Mutating a minibinder against ribonuclease VapC

The target was the bacterial ribonuclease VapC.

Target sequence: MTSRAVFVDTGAWVALRYRRDSRHTTARTLLERLHTDGLGLVTTEWVLAETVTLLKARGAVDHAIALGEAMQSGQLGLFVESTPDRRRKAWQLFRRYRARAVGYVDCTSFAIMEELALRSYFGFDDDFAKAGFVAYG

Starting binder: NKNKKITLLSVIYFKIADKVEDIIIDYIKESGLEDNPELKAELWKEGMELASDIFSELYKAAQ

A model of the two together, with the target as the first chain:
């Protein structure tokens, strides 16, 4: 199951839900292709936090609430929660990337992708590719 | 396959949400609610809750 899944990053969720995002059409097309390819979706509590915060900041608080509830319930794919071990691994990665412009949420995403052996991501952040992951699309 | 069902439902989620948003945007413009922030905010709240309710029912039916 997880080997046939992609990690969904903040940029993808925002692009899917915020129709004025310049990547909206691309994100919708990629999601339909993920369905055609039979791939599952994985995301995290940290991605949720970043996603709903950005949507609210853009004036879309009710969009953020609805999307966040669907994400947390697992209705939109596997929802991975924080644990002490996951936080420790993410922090190790954050220290490793001290010299790069890689944020903490990206480090949590890399830690979960490593834990679940996910190689592909649905998102628009080049830092995933620089970390050795493969962009879906 | 379970993955195809989940990603299909995800596609449908965003289609429902986009459609409800279109209806809300059109209604606000046609009804002149741009100058009534309280009613506009209530419409967004009720509309997004409706979209969530519709999707939740579809999701349950697909289980």
């Amino acid at each position: 199951m997880t080997s046939r899944a992609v990690f969904v990053d903040t940029g993808a969720w925002v692009a899917l839900r915020y129709r004025r995002d310049s990547r909206h059409t691309t994100a919708r097309t990629l999601l339909e292709r993920l369905h055609t390819d039979g791939l599952g979706l994985v995301t995290t509590e940290w991605v949720l936090a970043e996603t709903v915060t950005l949507l609210k900041a853009r004036g879309a608080v009710d969009h953020a609430i609805a999307l966040g509830e669907a994400m947390q319930s697992g209705q939109l794919g596997l929802f991975v929660e924080s644990t002490p071990d996951r936080r420790r691994k993410a922090w190790q990665l954050f220290r490793r990337y001290r010299a790069r412009a890689v944020g903490y949420v990206d480090c949590t995403s890399f830690a979960i992708m490593e834990e679940l052996a996910l190689r592909s991501y649905f998102g628009f952040d080049d830092d995933f590719a620089k970390a050795g992951f493969v962009a879906y699309g | 396959n379970k993955n195809k069902k989940i990603t299909l439902l995800s596609v449908i989620y965003f289609k429902i949400a986009d459609k409800v948003e279109d209806i809300i945007i059109d209604y606000i413009k046609e009804s002149g609610l741009e100058d009534n922030p309280e009613l506009k905010a209530e419409l967004w709240k009720e509309g997004m809750e409706l979209a969530s309710d519709i999707f939740s029912e579809l999701y349950k039916a697909a289980q």

All structures and binding outcomes here were predicted by computer rather than measured.

The first mutant was K4R, in the binder's first helix. K4 hydrogen-bonded to the backbone of target H35 and T36 and lay against H35 and G38. The modelled interface was essentially unchanged. Arginine lost some contact with H35 but kept the bonds to the target backbone, which probably made it an adequate substitute. The parent sequence kept lysine.

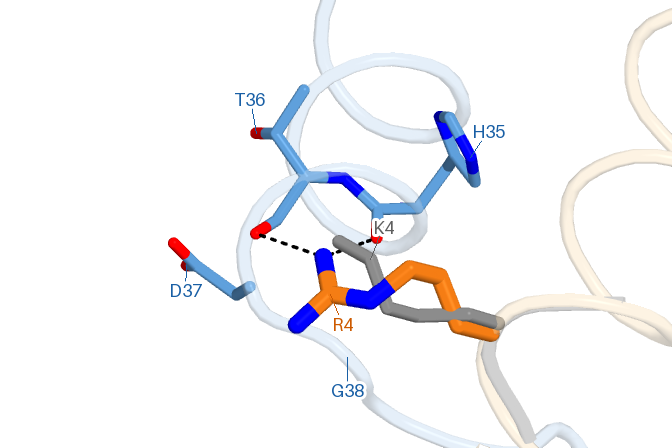
K4R beside target H35, T36 and G38, with the old side chain gray, the new one orange and target residues blue. Throughout, dashed lines are the polar contacts of just the one model drawn; the text goes by what most predictions agree on, which may be fewer bonds.

D18S removed a first-helix aspartate that formed salt bridges with target R17 and R28. The modelled interface held level. Serine hydrogen-bonded to target R19, and binder E21 gained a salt bridge to the same arginine, perhaps offsetting the loss.

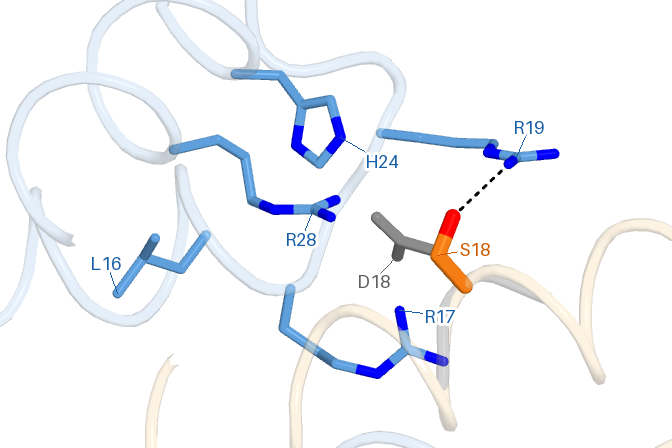
D18S with target R17, R19 and R28.

One turn further along, E21L replaced a glutamate that paired with target R17 and hydrogen-bonded to H63. The modelled interface deteriorated sharply. Leucine lost both interactions and rested against target R19. A greasy side chain with no hydrogen-bonding group likely suited this polar patch poorly.

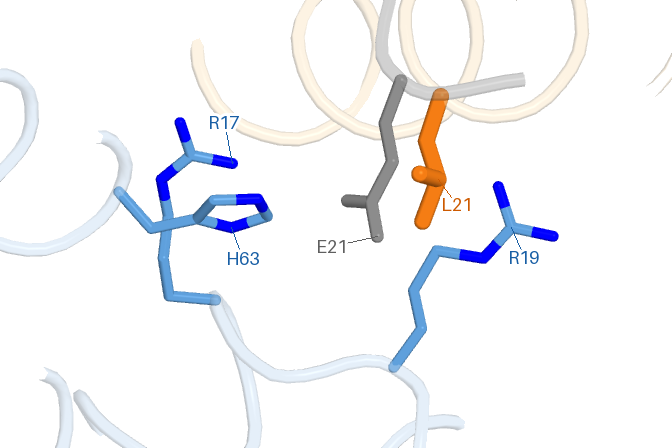
E21L with target R17, R19 and H63.

In N3M/T7Q/S56Y, the original N3 bonded to the backbone of target R4, T7 sat among target L34, H35, G40 and L41, and second-helix S56 grazed target Q75. A large deterioration of the modelled interface followed. Methionine lost the R4 bond, glutamine gave up G40 while bonding to the backbone of target L31, and tyrosine stayed peripheral. The lost bond or crowding at position 7 could have been responsible, but neither was tested alone.

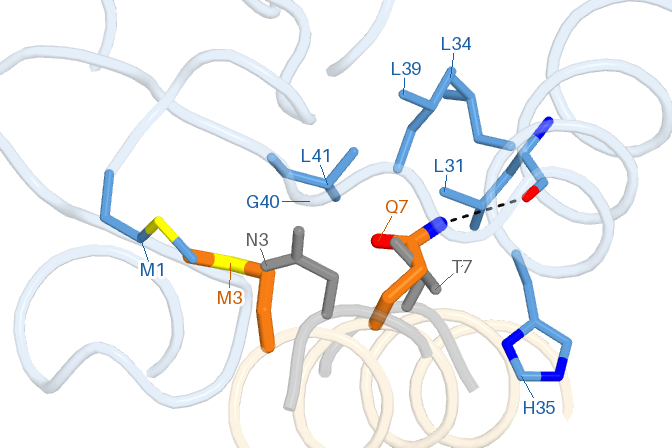
T7Q and N3M with target L31, L34, H35, G40 and L41.

I6V/Y13W/A17P altered the first helix. I6 brushed target L76 and G77, Y13 lay on target L67, A70 and L76 while bonding to the backbone of A66 and L67, and A17 touched target R17. The modelled interface deteriorated severely. Valine remained marginal, tryptophan kept the nonpolar contacts without the hydrogen bonds, and binder E21 switched its salt bridge from target R17 to R19. Proline still touched R17 but was a plausible culprit, since it disrupts a helix's backbone hydrogen bonding.

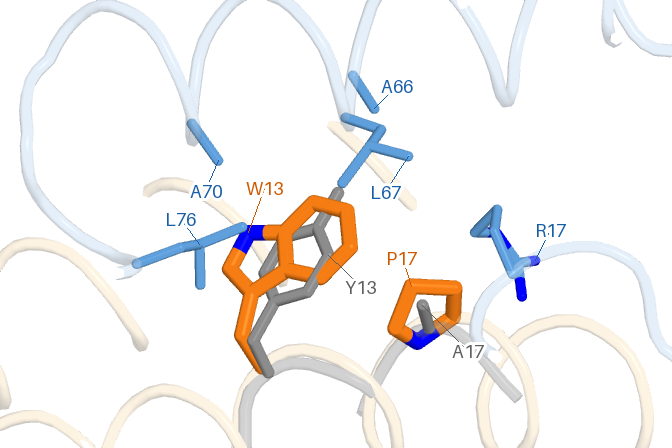
Y13W and A17P with target R17, A66, L67, A70 and L76.

N1S/V11L/Y13W combined the same tryptophan with changes at N1, which skimmed target G38, and V11, which touched target L31 and E32. This time the modelled interface stayed about the same. Serine made no lasting contact, leucine added target H35, and tryptophan reached R17. Y13W was thus tolerable in this company, adding to the suspicion of proline.

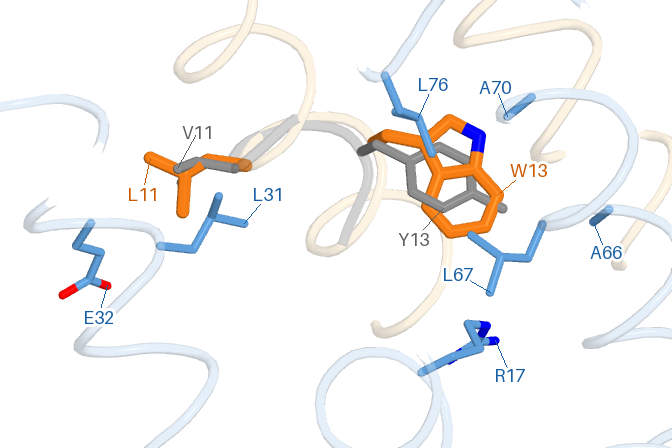
Y13W and V11L with target R17, L31, E32, L67 and L76.

V11I, on its own, added one carbon to the valine facing target L31 and E32. The modelled interface improved, and this mutant became the parent sequence. Isoleucine kept both contacts and reached target H35, while binder N3 and T7 gained hydrogen bonds to the target's G38 backbone and H35, respectively. Leucine had also reached H35, so either isoleucine's beta-branched shape fitted better or leucine's companion mutations had masked a benefit.

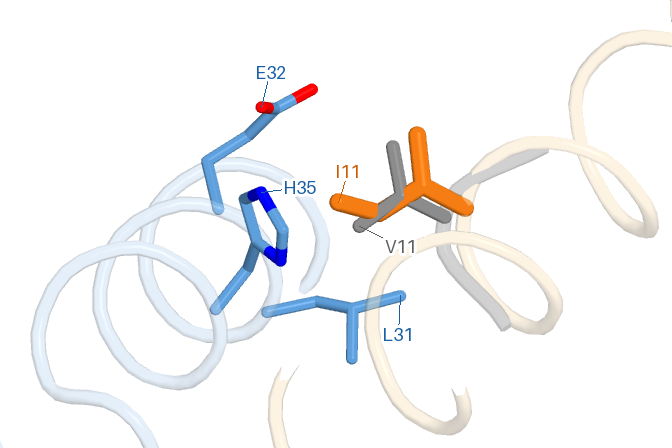
V11I with target L31, E32 and H35.

K4Y put an aromatic ring in place of the lysine bonded to the backbone of target H35 and T36. The modelled interface deteriorated. Tyrosine still touched and hydrogen-bonded to H35, but lost those backbone bonds and the G38 contact. Since arginine had been tolerated, the site seemed to prefer a flexible, positive group that could reach backbone carbonyls.

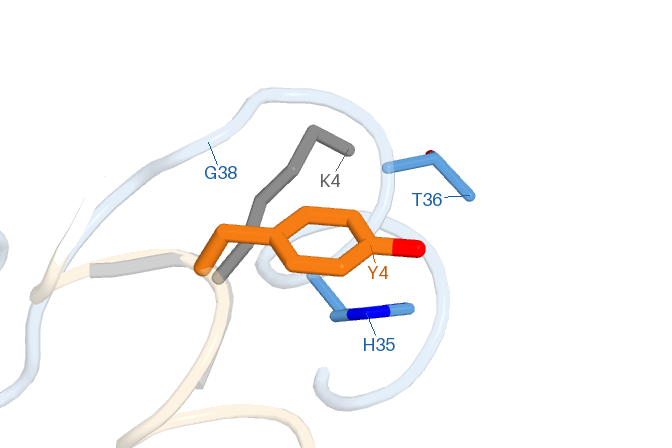
K4Y with target H35, T36 and G38.

Next came I6Q/L8K/S10V. I6 had only glancing contact with target L76 and G77, L8 leaned on target H35, and S10 met target L31. The mutations improved the modelled interface and all entered the parent sequence. Glutamine bonded to the backbone of target Q75, lysine retained H35, and valine spanned target L31, L41 and L76. Filling that leucine cluster and adding a bond at its edge may both have helped, though their shares could not be separated.

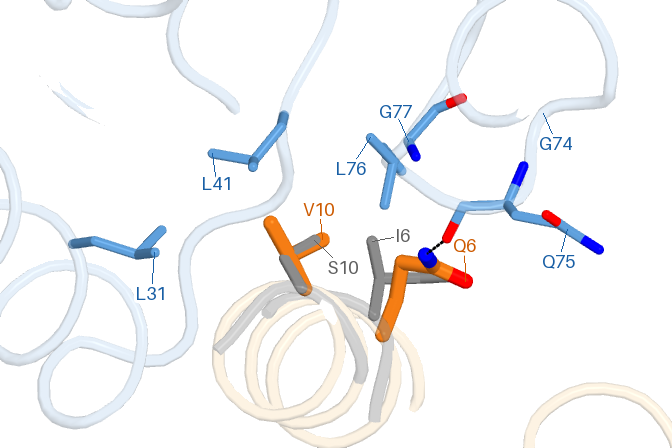
S10V and I6Q with target L31, L41, Q75 and L76.

Y13F removed the hydroxyl from a tyrosine that now bonded to the backbone of target L67. There was no appreciable change in the modelled interface. Phenylalanine lost the bond but still covered target L67, A70 and L76, suggesting that the ring mattered more than its hydroxyl.

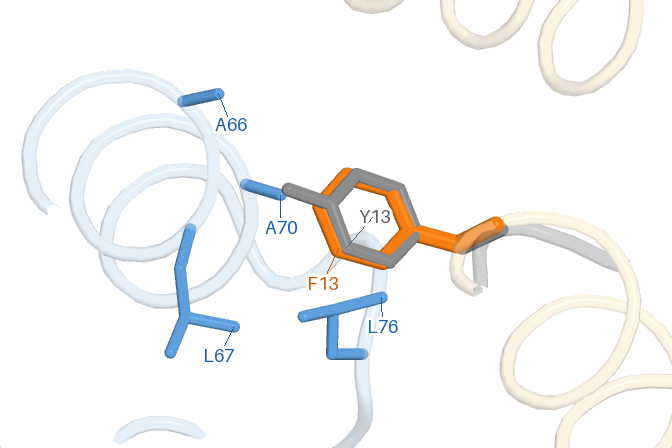
Y13F with target A66, L67, A70 and L76.

T7F/K45V/M48Q involved both helices. T7 touched target L34 and H35 and bonded to the L39 backbone, K45 grazed target D62, and M48 lay across target D62 and H63. The modelled interface deteriorated greatly. Phenylalanine touched more target leucines but lost the bond, and binder N3 and K4 lost their bonds to the backbone of target R4 and H35. Valine stayed marginal, while glutamine traded target H63 for A66 and a bond to R17. As with T7Q, extra bulk at position 7 may have displaced its neighbors, although M48Q could also have contributed.

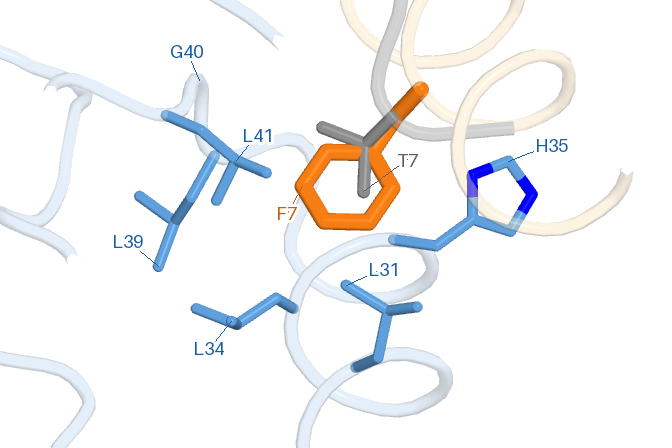
T7F with target L31, L34, H35, L39 and L41.

K4R was then tried on the updated parent sequence, where lysine still engaged target H35, T36 and G38. The modelled interface came out much as before. Arginine let go of G38 but preserved the backbone hydrogen bonds, apparently the more important feature.

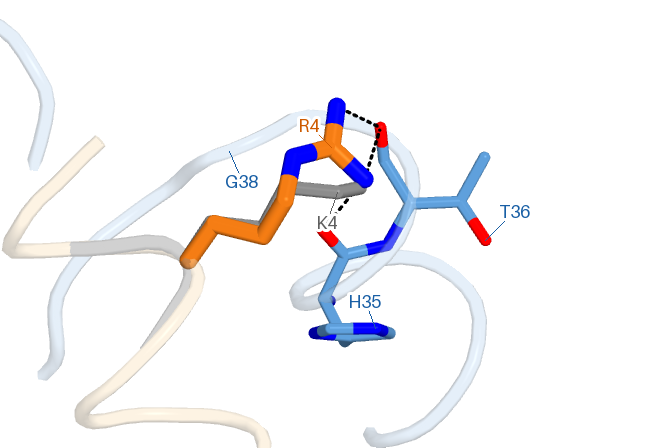
K4R with target H35, T36 and G38.

E49K reversed the charge of a second-helix residue with no persistent target contact. It made little difference to the modelled interface, presumably because lysine found no partner either.

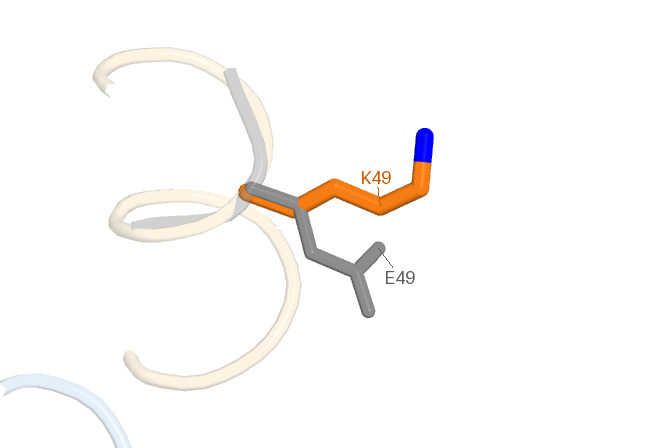
E49K, with no target residue near enough to show.

A17F enlarged an alanine that by now only brushed target R17. The modelled interface neither improved nor deteriorated. The ring reached target A66, and binder Y13 regained its bond to that residue's backbone. There seemed to be room for bulk, but the contacts did not explain why these additions brought no gain.

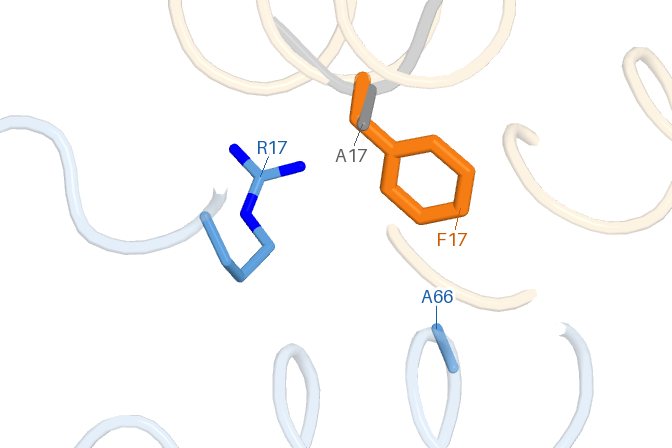
A17F with target R17 and A66.

E21S shortened the glutamate paired with target R17. The modelled interface remained comparable. Serine lost the salt bridge but hydrogen-bonded to target H63. Set beside E21L on the earlier parent sequence, this suggested that polarity mattered more here than charge.

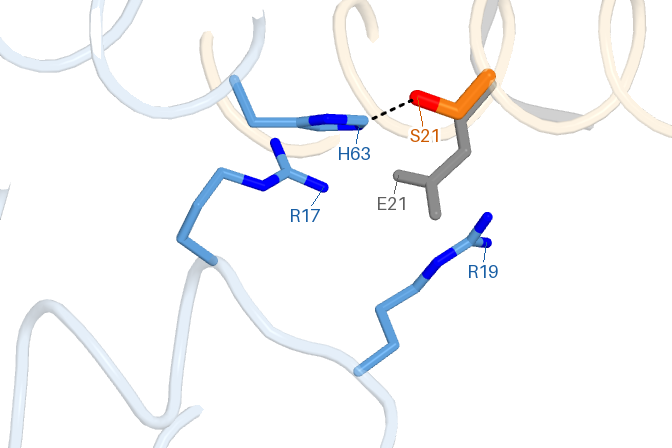
E21S with target R17, R19 and H63.

K4R/W44Y/L58V changed the lysine at target H35 and T36, a second-helix tryptophan resting on target D62 and H63, and a leucine with no stable target contact. The modelled interface held steady. Arginine kept the bonds to the target backbone, tyrosine only skimmed D62, and valine stayed out of contact, so the tryptophan's contribution was probably modest.

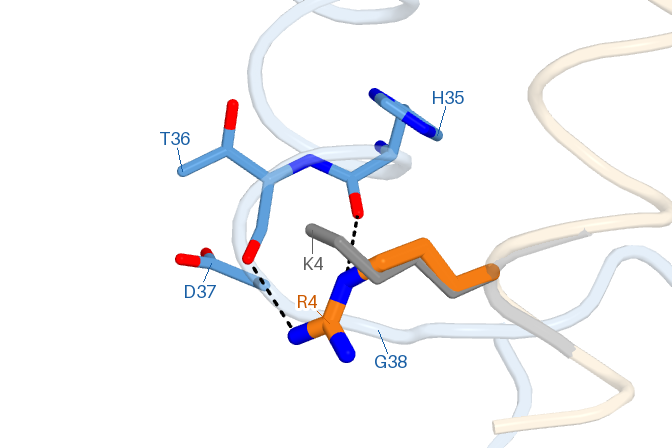
K4R with target H35, T36, D37 and G38.

F14W enlarged a first-helix ring surrounded by target W13, L16, R17, R28, L31 and L67. The modelled interface deteriorated steeply. Tryptophan kept most of those neighbors but lost L31, while binder K4 loosened from target H35 and binder T7 left target L34. The larger ring probably overfilled the pocket and shifted the helix.

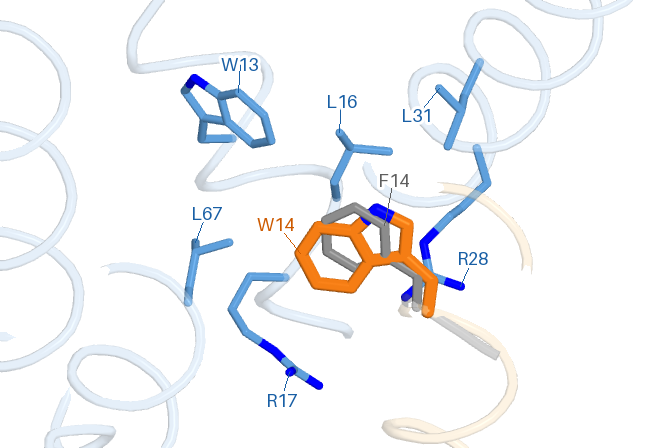
F14W with target W13, L16, R17, R28, L31 and L67.

The best design overall carried I6Q/L8K/S10V/V11I. Its modelled interface was greatly improved over the start and was predicted with confidence.

Final binder: NKNKKQTKLVIIYFKIADKVEDIIIDYIKESGLEDNPELKAELWKEGMELASDIFSELYKAAQ

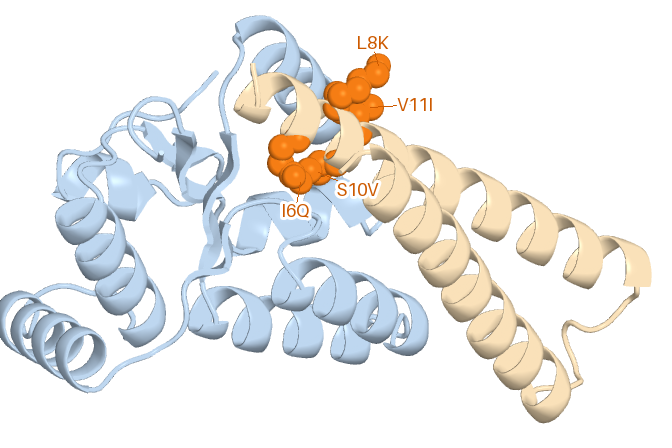
The final complex, with the target pale blue, the binder pale orange and the mutated side chains as orange spheres.

Against VapC, the predictions favored a first helix with closely fitted nonpolar side chains: phenylalanine at 14 in the pocket around target W13 and L67, isoleucine at 11 against target L31 and H35, and an aromatic ring at 13 over target L67, A70 and L76. Valine at 10, among the target's leucines, was favored as part of a set with glutamine at 6 and lysine at 8.

Around that core, the predictions favored hydrogen bonds to the target backbone from binder N3, T7 and a lysine or arginine at 4. Polar residues suited 18 and 21, facing the target's arginines, and either acid could individually become serine. The second helix added contacts near target D62, H63 and Q75 and tolerated changes at 44, 49 and 58. The clearest things to avoid were tryptophan at 14, leucine at 21 and tyrosine at 4. Proline at 17 and larger residues at 7 also looked unfavorable, though that evidence came only from combined mutations.